Interviewer: The target is putative ferrous iron transport protein A from Bdellovibrio, with this sequence: MNLHDMTIKSGQSVEITGFAGEDVLRERLHEMGLRVGSIITILGKAPFGGPLLIRFNTSFLALRKEEASCALVMLK

The starting binder is a nanobody, numbered sequentially rather than by an antibody scheme: QLQLVESGGGLVQAGGSLRLSCTASGSTWIMGWFRQGPGKEREFVAYIDVDTGSTYYADSVKGRFTISRDNAKNTLYLQMNSLKSEDTAVYYCAAIVSRGYAISVWGKGTRVTVSS

A model of the two together, with the target as the first chain:
């Protein structure tokens, strides 16, 4: 599943297992410091494709729908 | 560079209401509220996408709190209704600047105390 998946709820943690999609979007995720094995916690997901707010390490990051769709994840 | 100035905190009885304000000195993409209760970690309350107006609320405040923004004044609001003692915390305004992806600016906080 990817990080945009509707079944991922606020408060859940996921592990990044891979990246897919457009090269430029994958590069944006890597620029944010996200890698395979990164553990992130979902804080909020605005409706209608709005931005996803996550916690990663000591940072709070916002991902657009297209960025979140490029991050492959599994629930922890 | 970007500065966030909060106001509106205070003492209120349970069941009461308060409205917090936060004025930003520059351009933002995401603005939101976090809070830190006594002896607790800072927790997410709500955020708004400045461009679309899209909002999201933590489950603990959904239905009681409303986040909004006045674009002309560059001011974020948090309307807090039906306040409970567990809402007692220092409330922080936070922002992701335009062209950013991480919260990089925090306000100094405004204290809200809900008495029984």
């Amino acid at each position: 599943m990817n990080l945009h998946d509707m079944t991922i709820k606020s408060g859940q943690s996921v592990e990044i297992t891979g990246f897919a999609g457009e090269d430029v979007l994958r590069e944006r995720l890597h620029e944010m410091g996200l890698r395979v094995g990164s553990i992130i916690t979902i804080l909020g997901k605005a409706p209608f494709g709005g931005p996803l707010l996550i916690r990663f390490n000591t940072s709070f990051l916002a991902l657009r729908k297209e960025e979140a769709s490029c991050a492959l994840v599994m629930l922890k | 560079q970007l500065q966030l100035v909060e106001s509106g905190g205070g003492l209120v009885q349970a069941g009461g209401s308060l409205r917090l304000s936060c004025t930003a000195s520059g351009s933002t993409w995401i603005m939101g509220w976090f809070r830190q209760g006594p002896g607790k970690e800072r927790e997410f309350v709500a955020y708004i996408d400045v461009d679309t107006g899209s909002t999201y609320y933590a489950d603990s405040v959904k239905g009681r709190f409303t986040i909004s923004r006045d674009n002309a004044k560059n001011t974020l609001y948090l309307q807090m209704n039906s306040l409970k003692s567990e809402d007692t915390a220092v409330y922080y305004c936070a922002a992701i600047v335009s062209r950013g992806y991480a919260i990089s600016v925090w306000g100094k906080g405004t204290r809200v105390t809900v008495s029984s």

Designer: All the structures and changes in binding here are predictions, not measurements.

Interviewer: The first design makes the binder mutation W29Y. How does it fare?

Designer: It is a large predicted loss. The tryptophan lies against target P51, A62 and R64. Tyrosine stays against R64 and hydrogen-bonds to it, but lets go of P51 and A62, while binder Y47 loses contact with target G44. The new bond apparently cannot replace the surface that the broader ring covers. The starting design remains the reference, our best so far.

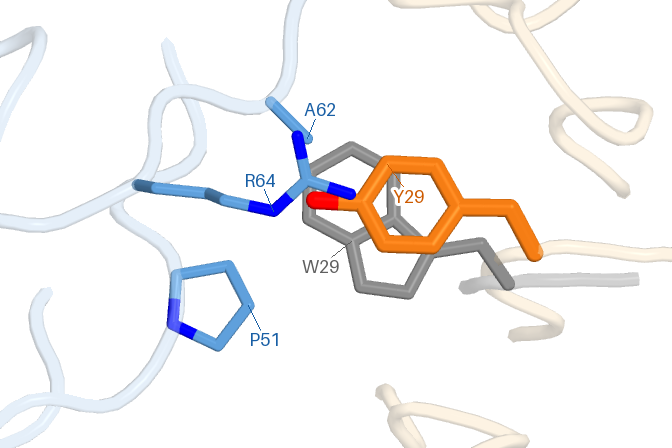
Binder mutation W29Y, with the old side chain in gray, the new one in orange, and target P51, A62 and R64 in blue. Here and below, any dashes link polar atoms that lie close in one sampled model; a bond that most other predictions lack is treated as absent in the text.

Interviewer: What happens with I96P?

Designer: It comes out ahead in the prediction. The isoleucine rests against target A62, whereas proline makes no lasting contact with the target. Elsewhere, binder I30 now reaches A62 and binder F34 meets target L53, although binder R99 also comes near the like charge of target R64. Proline restricts the backbone at the base of the nanobody's third binding loop, which may help other side chains settle against the target. This design becomes the reference.

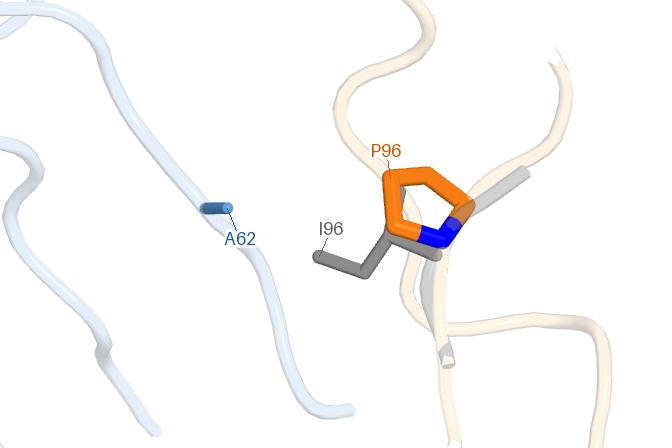
Binder mutation I96P beside target A62.

Interviewer: With P96 in place, what does W29Y do?

Designer: It is again predicted to be very damaging. The tyrosine loses target P51 and only grazes A62 and R64. Other contacts rearrange, with some gained, but binder Y56 and Y101 lose their respective hydrogen bonds to target S10 and E31. In both backgrounds, a single ring seems too small to span this patch.

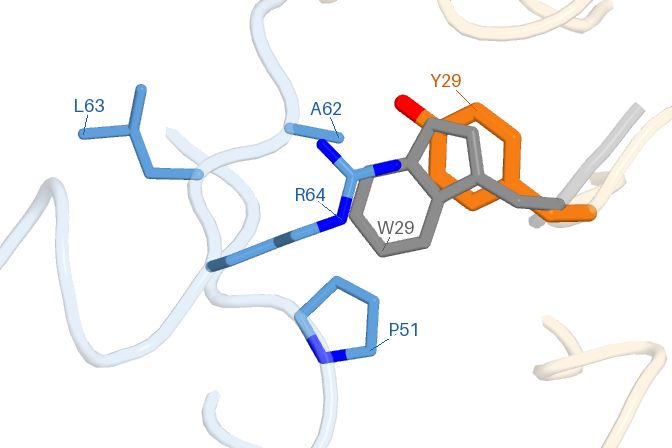
Binder mutation W29Y with target P51, A62, L63 and R64.

Interviewer: How does Y47T compare with the reference?

Designer: It comes out behind in the prediction. Binder Y47, in the framework just before the second binding loop, lies across target strand residues G44, A46, P51 and L53, and hydrogen-bonds to the backbone of A46 and P51. Threonine keeps only a faint contact with L53. It also has a hydroxyl, but is probably too short to bring it to that backbone.

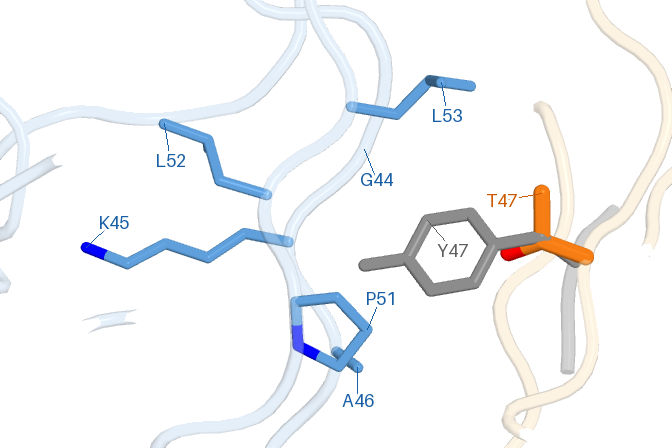
Binder mutation Y47T facing target G44, A46, P51 and L53.

Interviewer: What about D49Q?

Designer: That is predicted to be tolerated, with no real change. Aspartate and glutamine both sit against target P51, which suggests that this contact does not depend on a negative charge. The reference keeps D49.

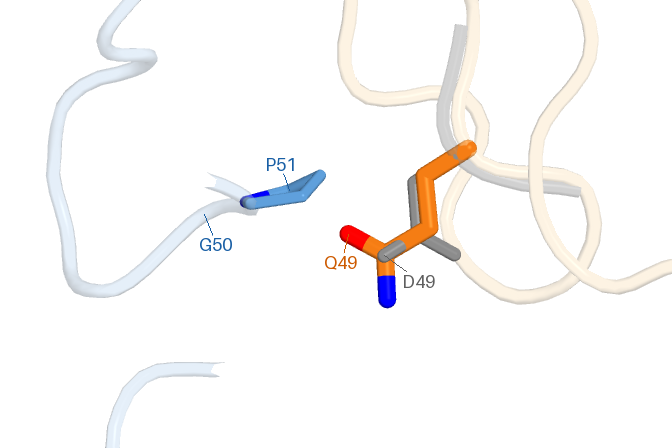
Binder mutation D49Q near target G50 and P51.

Interviewer: What is the prediction for Y101R?

Designer: A large loss is predicted. Binder Y101, in the third binding loop, leans on target helix residues E31 and M32 and hydrogen-bonds to the E31 backbone. Its own backbone also bonds to that of target A62, on a strand. Arginine gives up those bonds and merely brushes M32, and binder I103 loses target L53. Binder D49 and D51 gain salt bridges to target R64, but these evidently do not compensate.

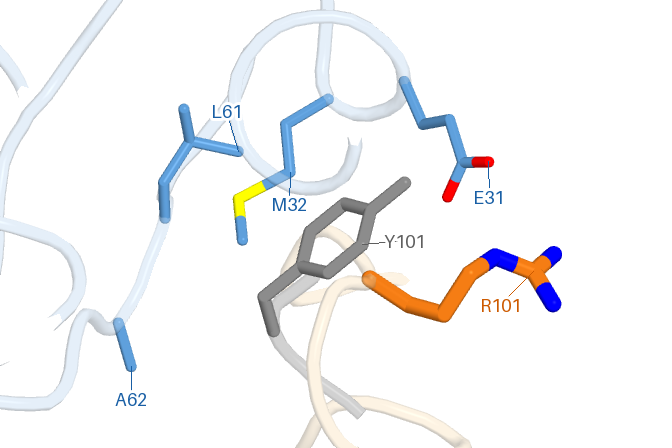
Binder mutation Y101R among target E31, M32, L61 and A62.

Interviewer: And the design with D49E?

Designer: It comes out level in the prediction, so the reference stands. Glutamate keeps the charge, adds a carbon and still rests on target P51. Together with the glutamine result, this suggests there is room for a longer polar side chain, but little to gain from one.

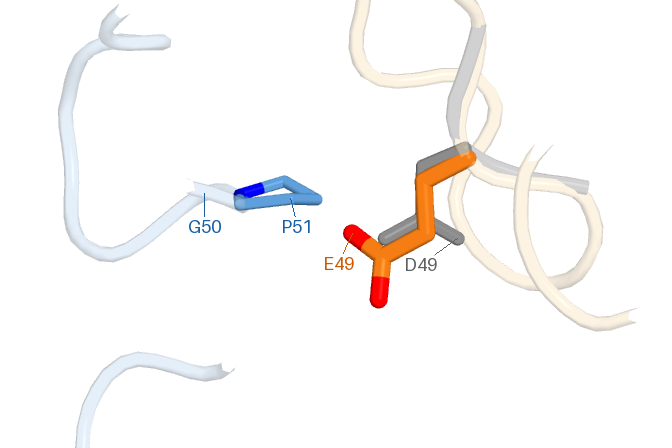
Binder mutation D49E beside target G50 and P51.

Interviewer: How does Y101S turn out?

Designer: It is predicted to be tolerated, about even with the reference. Serine loses the contacts with target E31, but still touches M32, preserves the backbone pairing with target A62 and adds a hydrogen bond to that same backbone. I infer that the ring is dispensable as long as the main chain stays paired with the target strand. With no predicted gain, Y101 stays.

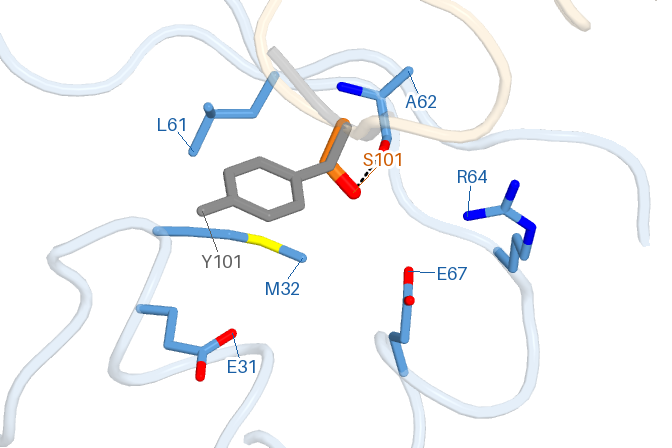
Binder mutation Y101S with target E31, M32, A62 and their neighbors.

Interviewer: What does Y101H do?

Designer: It is predicted to be damaging. Histidine makes only glancing contact with target M32, and the hydrogen bonds to the target backbone at E31 and A62 disappear. An aromatic ring is therefore not enough. Since serine keeps the A62 pairing and holds level, that pairing looks like the more important feature.

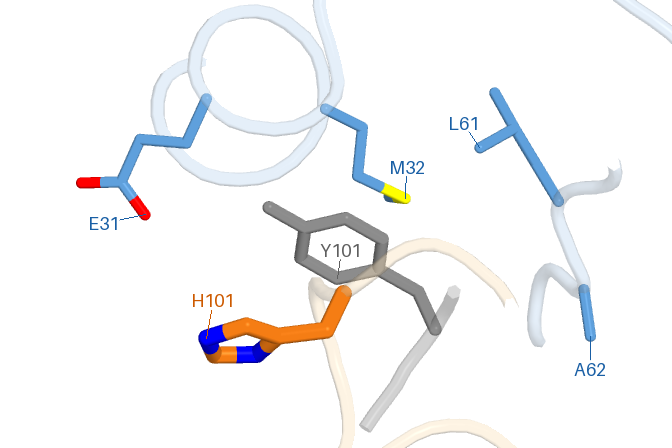
Binder mutation Y101H near target E31, M32, L61 and A62.

Interviewer: Where does W29N land?

Designer: It lands far behind in the prediction. The small, polar asparagine leaves target P51 and A62 and scarcely reaches R64. Binder Y47 also loses its contact with target G44 and its bond to A46, while binder Y101 trades its hydrogen bond to target E31 for bonds to R28 and E67. The tryptophan's bulk may help position the surrounding interface as well as cover its own patch.

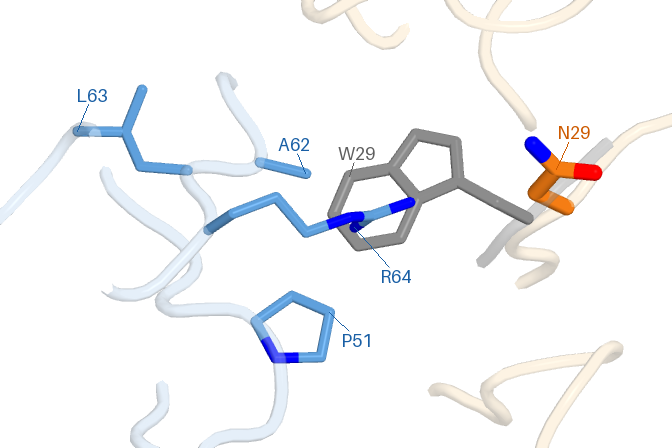
Binder mutation W29N facing target P51, A62, L63 and R64.

Interviewer: What comes of A102G?

Designer: It brings a predicted loss. Alanine and glycine both just skim target F60 and L61, so the contacts do not explain it. One possibility is that glycine loosens the loop between binder Y101 and I103, whose backbones both pair with the target strand.

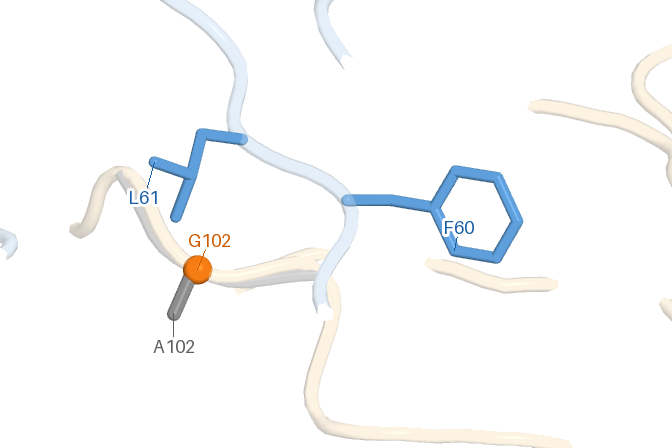
Binder mutation A102G beside target F60 and L61.

Interviewer: How about Y101K?

Designer: That is predicted to be highly damaging. Lysine hardly engages target E31 and M32, and the hydrogen bonds to E31 and A62 are gone. As with arginine, binder I103 loses target L53, and a new salt bridge from binder D51 to target R64 does not rescue the design. The lost backbone pairing is again a likely cause, and positive charge may be why lysine and arginine fare worse than histidine.

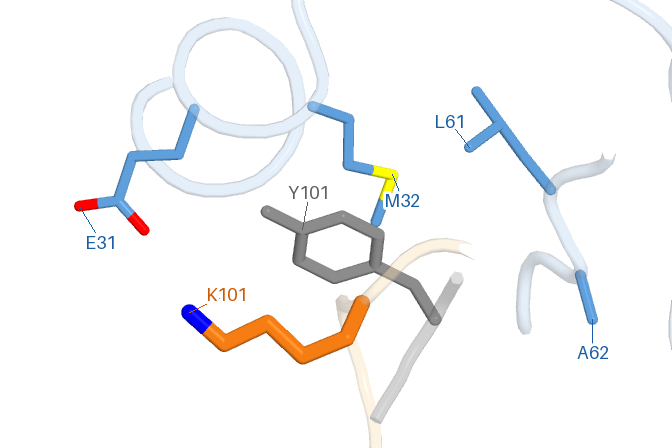
Binder mutation Y101K with target E31, M32, L61 and A62.

Interviewer: What is the outcome for S54I?

Designer: It is predicted to be advantageous. In the reference, this serine in the second binding loop lightly touches target A46 and P47. Isoleucine makes similarly light contact with target A46, G50 and P51, and binder R99 now settles against target R64. A nonpolar side chain may suit that alanine, glycine and proline surface, though such faint contacts do not fully explain the gain. The reference now carries both I96P and S54I.

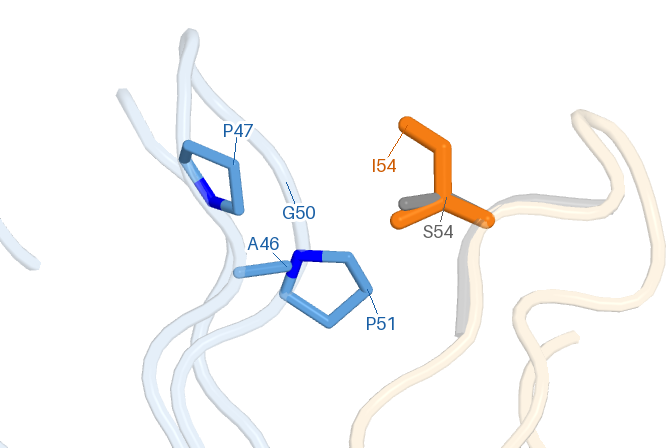
Binder mutation S54I near target A46, P47, G50 and P51.

Interviewer: On that reference, what does Y47L do?

Designer: It produces a large predicted loss. Leucine holds on to target L53, but loses G44 and P51 and has no hydroxyl to bond with the backbone of A46 and P51. Binder Y56 shifts from target S10 to P51, and binder F34 loses target L53. Considering threonine too, this position seems to need both the reach of the ring and the hydroxyl at its tip.

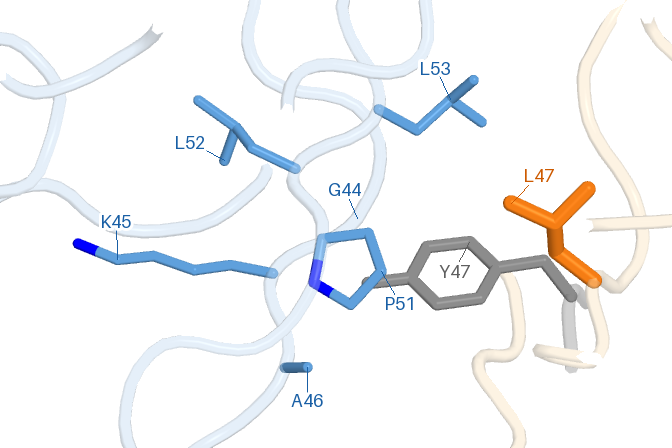
Binder mutation Y47L facing target G44, A46, P51 and L53.

Interviewer: How does A102D compare?

Designer: It is predicted to be neutral. Alanine's light touch on target F60 and L61 becomes a firmer contact between aspartate and L61, without a net benefit, so A102 stays. That aspartate is accepted while glycine falls behind fits the idea that having a side chain here helps restrain the backbone.

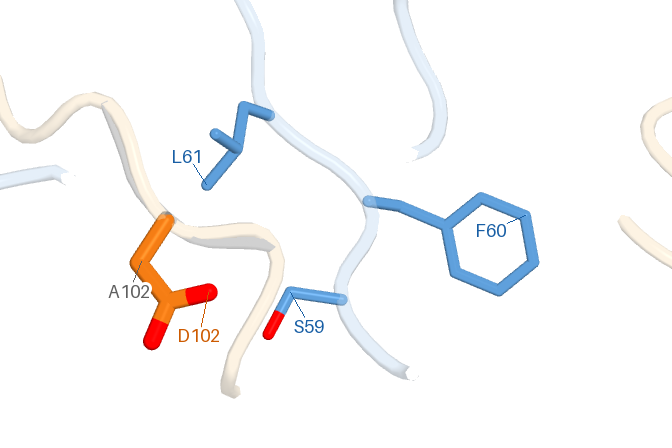
Binder mutation A102D beside target S59, F60 and L61.

Interviewer: And Y101R, now that I54 is present?

Designer: It again comes out far behind in the prediction. The tyrosine here lies against target R28, E31 and M32, while arginine only grazes M32 and loses the hydrogen bonds to E31 and A62. Among other losses, binder R99 gives up its backbone hydrogen bond to target R64. The salt bridge from binder D51 to R64 reappears, and once more seems a poor trade.

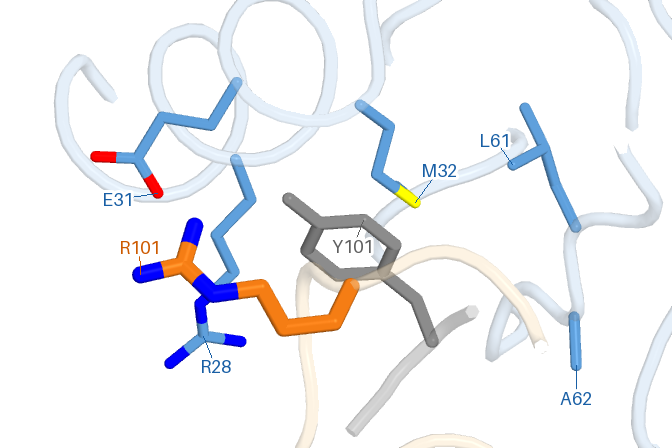
Binder mutation Y101R among target R28, E31, M32, L61 and A62.

Interviewer: What happens with Y56G?

Designer: It is predicted to be tolerated, with essentially no change. The tyrosine hydrogen-bonds to target loop residue S10 and covers S10, G44, K45 and A46, while glycine is left with a trace of contact at K45. Binder F44 takes over from binder Y47 against target G44, and binder R99 and Y101 lose some packing. The contacts do not explain why so much can go at no apparent cost, but they show that a well-connected residue need not be essential. The reference keeps Y56.

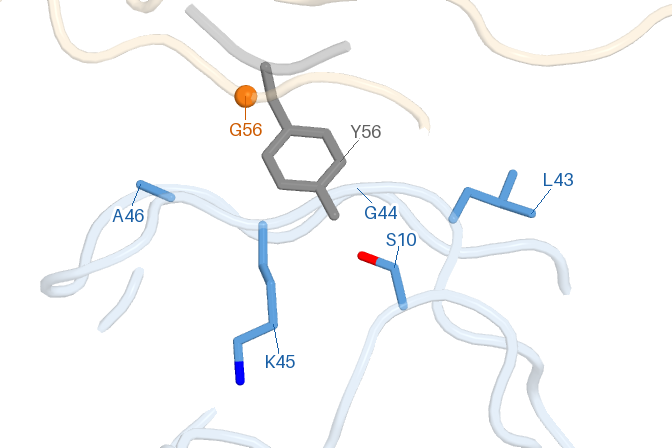
Binder mutation Y56G with target S10, G44, K45 and A46.

Interviewer: Which design is best overall?

Designer: The one carrying S54I and I96P. It comes out far ahead of the start in the prediction, and its interface is modelled with confidence. Its sequence is: QLQLVESGGGLVQAGGSLRLSCTASGSTWIMGWFRQGPGKEREFVAYIDVDTGITYYADSVKGRFTISRDNAKNTLYLQMNSLKSEDTAVYYCAAPVSRGYAISVWGKGTRVTVSS

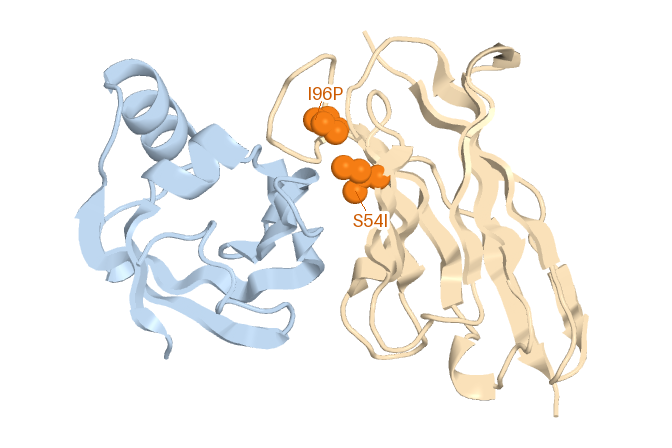
The whole final complex, with the target in pale blue, the binder in pale orange and the side chains introduced by S54I and I96P as orange spheres.

Interviewer: What does this target want from a binder?

Designer: The predictions favor a binder that covers the target's nonpolar strand surface and hydrogen-bonds to its exposed backbone. That means a broad tryptophan at binder position 29, spanning target P51, A62 and R64, and a tyrosine at 47, reaching the backbone of target A46 and P51. At binder position 101 they favor tyrosine or serine, both of which preserve the backbone pairing with target A62. Binder F34, F44, I103 and W106 cover the patch around target L53 and F60, though no mutation tests them.

The predicted gains come from proline at binder position 96 and isoleucine at 54, neither of which touches the target much. There is latitude for glutamine or glutamate at 49, glycine at 56 and aspartate at 102, each taken alone. The predictions argue against tyrosine or asparagine at 29, threonine or leucine at 47, glycine at 102, and histidine or especially lysine and arginine at 101.